# Shaping a minibinder against SufBD

The target is the SufBD protein from Enterococcus asini.

Target sequence: MELSETVALLSDKNHSVAYKSLQKLQEASEQGPEVAVFVPHFYELLDSKRSYVRTRGIILLAANAKWISEKELERILPKLLEHIADPKPITARQCIQCLPQIVDEKPVTAPAIVAALKQVKLTGYQESMQKLLAQDIQQVLRQIQKN

Starting binder: MKRKESEKEIEKIKKILKEILNVKDEKEKKKLIKKYEKEVKKGFELFAEHAENQEDLFLAGYFEDFLEALK

Structures and outcomes alike are computed, with a prediction rather than an assay deciding each comparison.

## The face formed by binder helices 2 and 3

Per the model, E49T+A51E+L57I probably lowers affinity for the target, so the starting design remains the incumbent. There, Leu57 on helix 3 rests against target Ile90, Arg93 and Gln94, Glu49 on helix 2 grazes target Ser128 and Leu132, and Ala51 in the loop has no consistent partner. The variant cannot be placed reliably. Two new β-branched side chains may strain the helices, but no single change can be blamed.

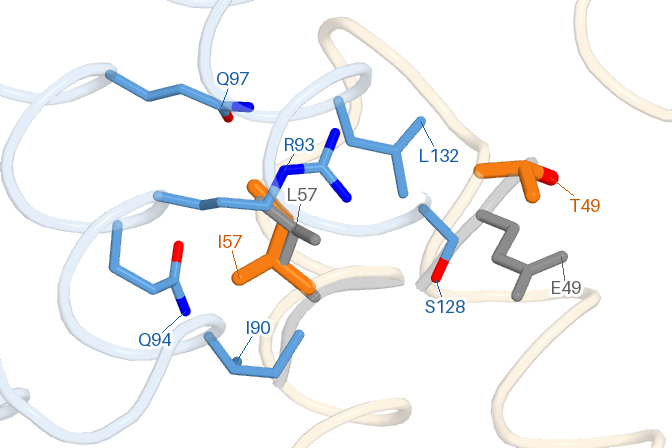
L57I and E49T are laid onto the earlier pose near target Ile90, Arg93, Gln94 and Leu132, with old side chains gray, new ones orange and target residues blue. Dashes in these pictures mark polar contacts in a single prediction; the text follows the consensus of the predictions, so the two can differ.

Now, when it comes to E49R+Q54P+Y62V, predicted binding gets worse. The incumbent's Tyr62 lies against target His15 and Tyr52, while its Glu49 and Gln54 only brush the surface. The variant's position is uncertain, but proline could disturb helix 3, and valine offers much less surface than an aromatic ring.

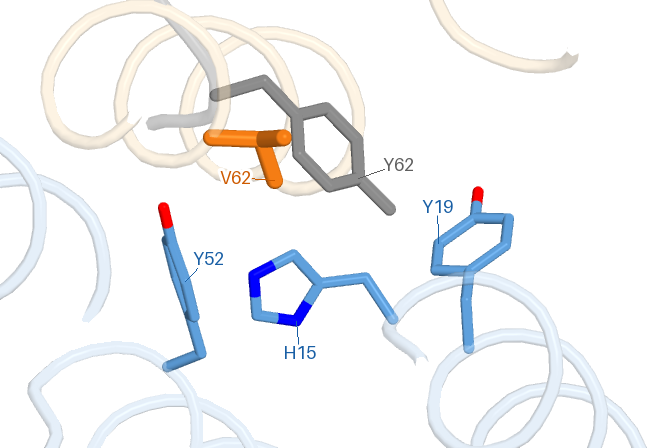
Y62V is shown with target His15, Tyr19 and Tyr52.

A change is made to helix 2, F44L, and the predicted outcome is a decline in binding. Phe44 leans on target Met129, a familiar pairing of an aromatic ring with a sulfur-containing side chain. With leucine, the model finds no convincing complex, which suggests that this spot needs the ring's reach or shape as well as its hydrophobicity.

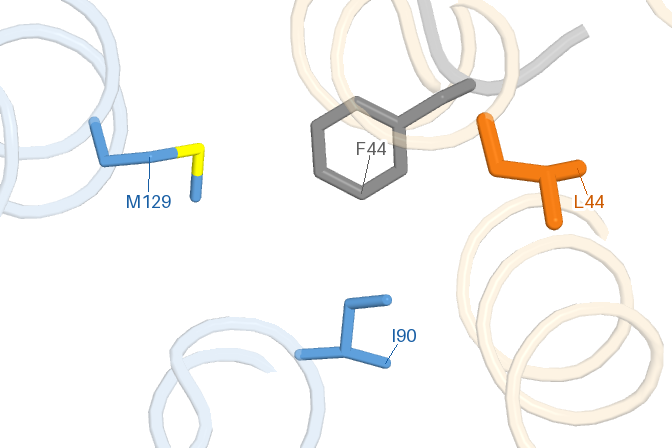
F44L is shown beside target Ile90 and Met129.

## Around target Lys88 and Tyr52

E68D is predicted to be favorable, and this variant becomes the incumbent. Glu68 on helix 3 hardly reaches target Lys88, whereas Asp68 forms a salt bridge with it. Since the charge is the same, the gain probably comes from geometry, with the shorter, less flexible side chain holding its carboxylate where the lysine can use it.

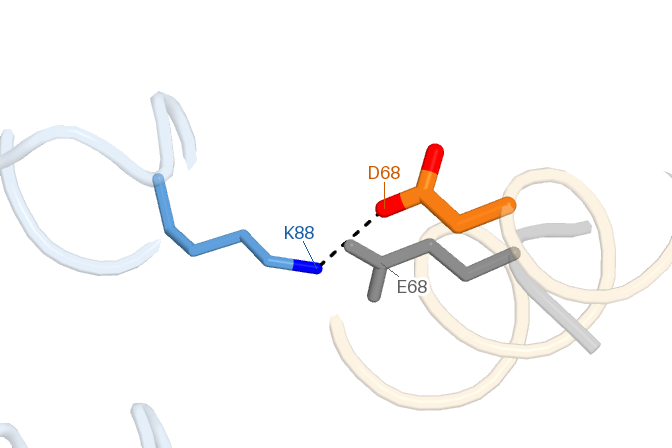
E68D is shown with target Lys88.

For L57S+Y62Q, expected affinity is much lower. The incumbent's Leu57 covers target Ile90, Arg93 and Gln94, and its Tyr62 meets target His15 and Tyr52, with a backbone hydrogen bond to the latter. No dependable pose emerges for the variant. Smaller polar side chains plausibly weaken both patches at once.

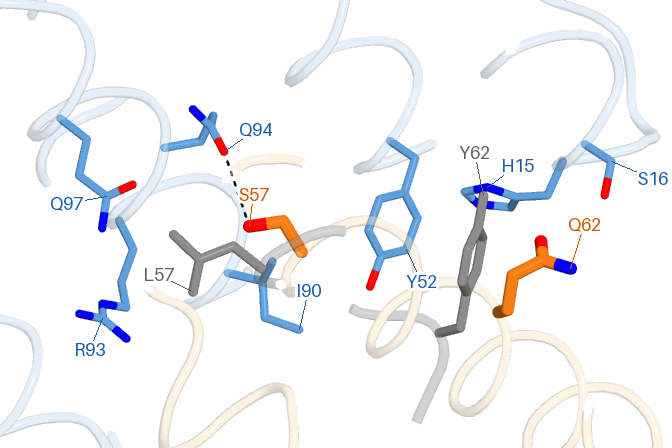
L57S and Y62Q are shown with target His15, Tyr52, Ile90, Arg93 and Gln94.

The model suggests that E49D+D65E lowers affinity. Binder Asp65 hydrogen-bonds to target Tyr52 and forms a salt bridge with target Lys88; Glu65 still touches the tyrosine but loses both polar interactions. Glu49, which in this incumbent rests on target Leu132, becomes an aspartate that scarcely reaches it. New packing between binder Glu64 and target Ile90 apparently does not compensate. Both changes preserve charge, so side-chain length is again the likely issue.

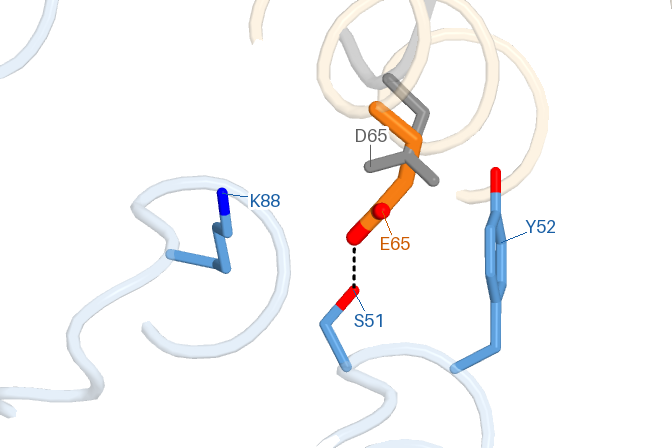
D65E is shown with target Ser51, Tyr52 and Lys88.

With Q54F+Y62L+E64R, modelled binding gets far worse. The incumbent's Gln54 hydrogen-bonds to target Gln26 and contacts target Ile59, while its Glu64 skims target Lys88, Pro89 and Ile90. The variant, which has no trustworthy placement, gives up that glutamine's amide and the Tyr62 ring, and puts a positive charge near the target lysine. Any of these could contribute.

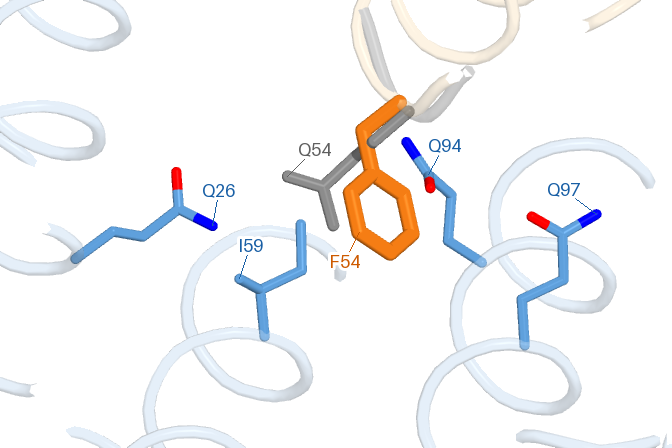
Q54F is laid onto the earlier pose near target Gln26, Ile59, Gln94 and Gln97.

## Binder helix 3 and its supporting scaffold

The binder receives H50Y, and the computed outcome is essentially no change. Neither histidine nor tyrosine at this helix 2 position keeps in contact with the target, so the new ring seems to have little to offer. The incumbent retains His50.

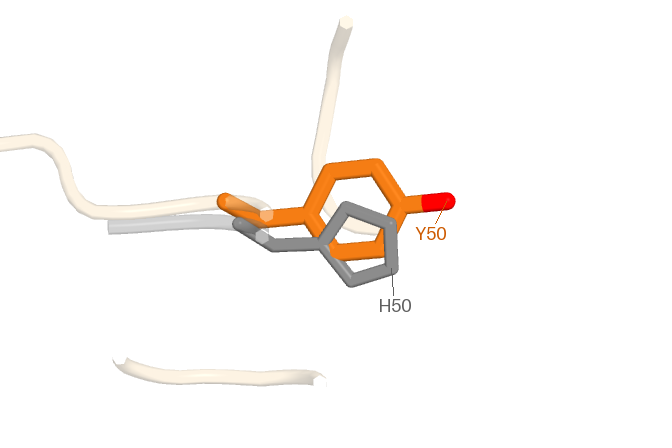
H50Y is shown with no target residue close enough to draw.

L57F is predicted to be strongly unfavorable and is not kept. Leu57 fits against target Ile90, Arg93 and Gln94, but with phenylalanine the model cannot settle on a binding mode. The larger, stiffer side chain may be hard to accommodate as this incumbent sits on the target.

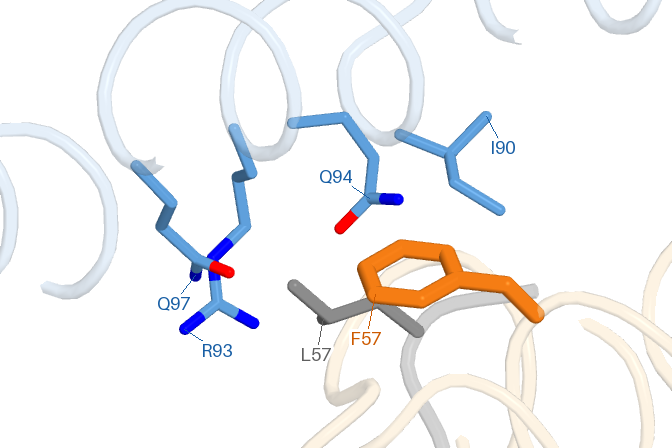
L57F is shown with target Ile90, Arg93, Gln94 and Gln97.

For E19L+D56E, predicted binding is higher, and both changes join the incumbent. Neither binder position 19 on helix 1 nor 56 on helix 3 has a steady target partner, before or after. Elsewhere, binder Gln54 and the backbone of Glu55 gain hydrogen bonds to target Tyr19, while binder Leu57 loses its packing against target Arg93. This looks like an indirect adjustment of how the binder sits, though the contacts do not reveal which change causes it.

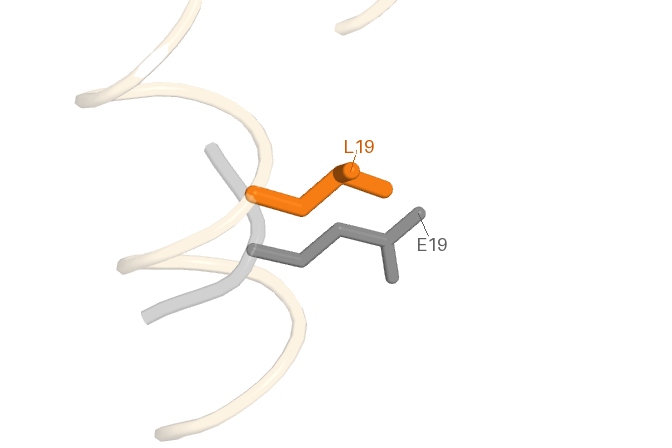
E19L is shown with no target residue within drawing range.

According to the model, Y62F probably lowers affinity sharply. Binder Tyr62 lies against target His15 and Tyr52, and removing only its hydroxyl leaves the complex unresolved. That group may serve a polar role, but the incumbent's packing contacts alone do not explain so large a loss.

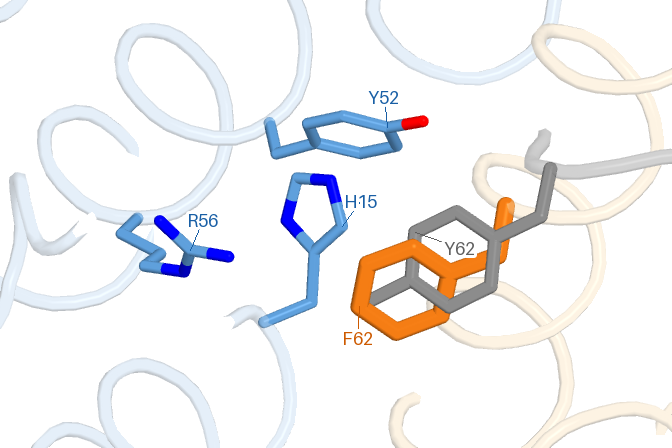
Y62F is shown with target His15, Tyr52 and Arg56.

When it comes to A48R+E55G, expected binding gets much worse. Binder Ala48 makes a backbone hydrogen bond to target Arg93, and binder Glu55 both rests on target Tyr19 and bonds to it through the backbone. Without a credible pose, the reasons are conjecture: arginine could crowd and repel target Arg93, and glycine could loosen helix 3 while removing a packing surface.

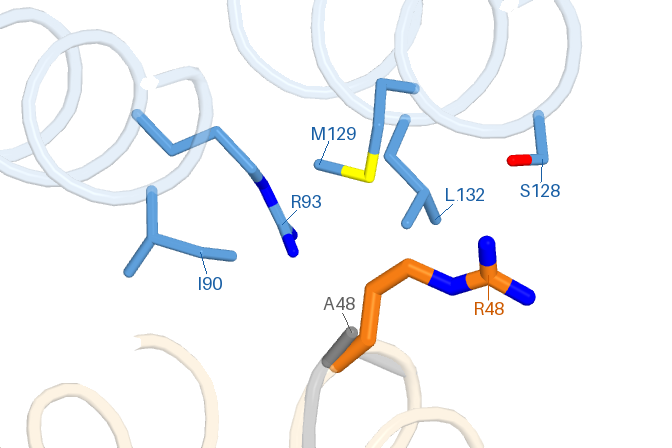
A48R is laid onto the earlier pose near target Ile90, Arg93, Met129 and Leu132.

Two changes are made, E49Q+L57F, and the predicted outcome is an improvement that carries forward. Gln49 keeps the contact Glu49 had with target Leu132. Where Leu57 reached target Ile90 and Gln94, Phe57 also reaches Arg93 and Gln97, and binder Glu64 now settles against target Ile90. A flat ring plausibly suits this mix of aliphatic surface and planar polar groups.

Yet L57F alone fared very badly earlier. Here it comes with E49Q, in a binder that has acquired E19L+D56E, and either difference might let the ring fit. Its value appears to depend on the surrounding sequence.

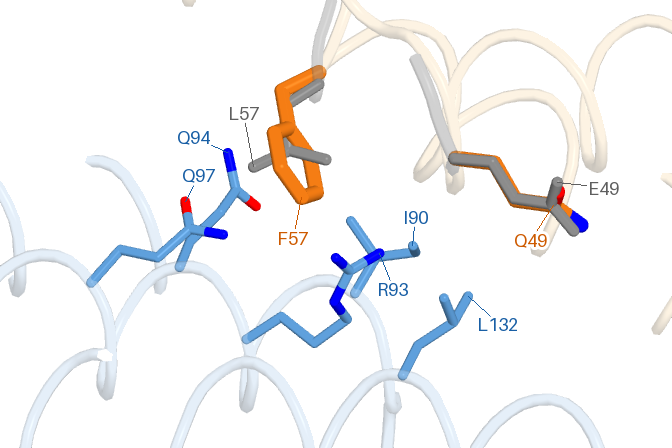
L57F and E49Q are shown with target Ile90, Arg93, Gln94, Gln97 and Leu132.

## The surface from target His15 to Ile90

For Y62S, computed affinity is far lower. The variant removes the ring that meets target His15 and Tyr52, and no clear docking arrangement remains. Serine has a hydroxyl without the ring, and phenylalanine had the ring without the hydroxyl. Together they suggest that this position needs both, with the ring holding the hydroxyl at a suitable distance.

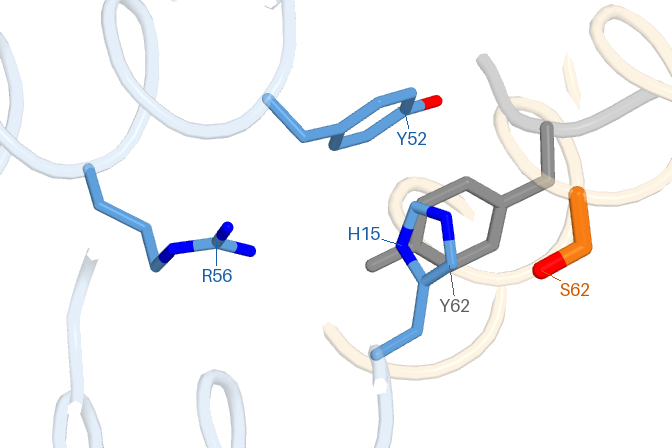
Y62S is shown with target His15, Tyr52 and Arg56.

Per the model, E52Y+G61Q+D68E probably weakens binding greatly. In the incumbent, loop residue Glu52 has no lasting target contact, Gly61 just touches target Ile90, and Asp68 pairs with target Lys88. The variant cannot be positioned with confidence. It reverses the earlier helpful change at 68, and glutamine may be too bulky at 61, but these effects cannot be separated.

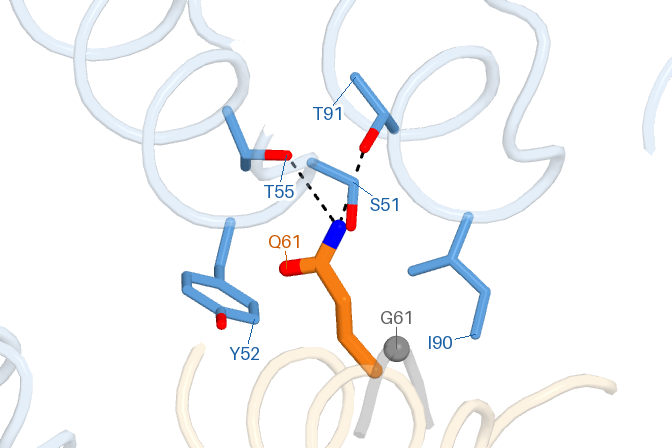
G61Q is shown with target Ser51, Tyr52, Thr55, Ile90 and Thr91.

With K4N+K18F+E39D, predicted binding gets better, and the variant becomes the incumbent. Lys18 on helix 1 had no stable partner, whereas Phe18 lies against target His15. Binder Tyr62 gains a hydrogen bond to that histidine, and binder Glu64 gains packing against target Lys88. Binder positions 4, in a loop, and 39, on helix 2, stay out of the interface. The new ring-to-ring contact is an appealing explanation, although no variant isolates K18F.

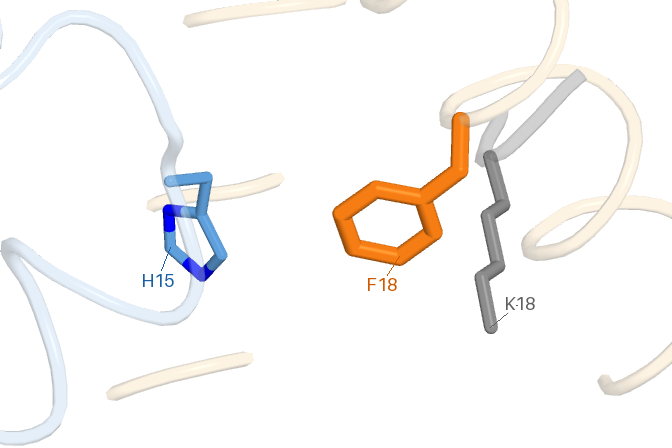
K18F is shown beside target His15.

A change is made to helix 3, Q54L, and the modelled outcome is a decline. Gln54 hydrogen-bonds to target Tyr19 and Gln26; leucine touches target Tyr19 and Ile59 but can make neither bond. Binder Glu55 and Leu59 gain packing against target His15, while binder Phe57 and Glu64 lose theirs against target Gln97 and Lys88, respectively. The added hydrophobic contact seems a poor exchange for the amide's hydrogen bonds, and Gln54 stays.

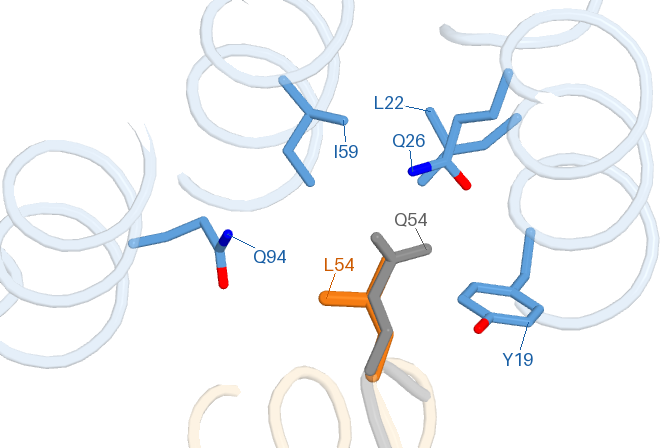
Q54L is shown with target Tyr19, Leu22, Gln26, Ile59 and Gln94.

## The interface as a whole

The best design carries K4N+K18F+E19L+E39D+E49Q+D56E+L57F+E68D. It is predicted to bind far better than the starting design, and its interface is modelled with confidence.

Final binder: MKRNESEKEIEKIKKILFLILNVKDEKEKKKLIKKYEKDVKKGFELFAQHAENQEEFFLAGYFEDFLDALK

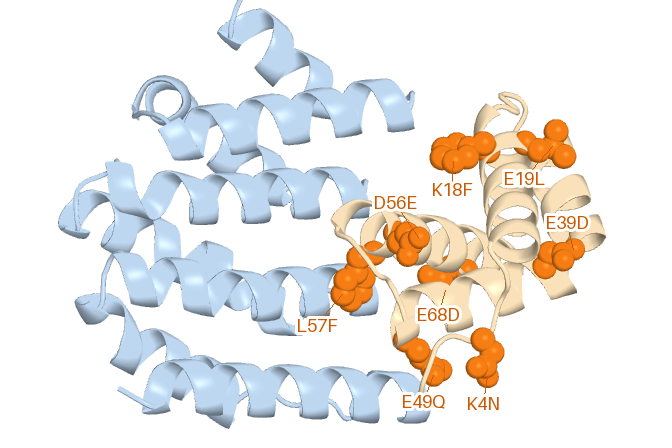
The whole final complex is shown with the target pale blue, the binder pale orange and side chains that differ from the start as orange spheres.

The predictions favor an aromatic center on binder helix 3. Tyr62 lies against target His15 and Tyr52 and hydrogen-bonds to target His15 and Arg56; every variant replacing it fares worse. Binder Phe58, never varied, spans target Tyr19, Leu22, Tyr52, Thr55, Arg56 and Ile59. Binder position 57 suits a hydrophobic side chain over target Ile90, with phenylalanine succeeding only in the later sequence context. On the other helices, the favored design keeps Phe44 against target Met129 and places Phe18 against target His15.

Around that center, the predictions favor closely fitted polar groups on the binder: glutamine at 54 for target Tyr19 and Gln26, and aspartates at 65 and 68 for target Lys88. They argue against lengthening those aspartates, making position 54 hydrophobic or trading away the ring at 44. Keeping binder Ala48 and Gly61 small also looks prudent, although larger residues there appear only alongside other changes.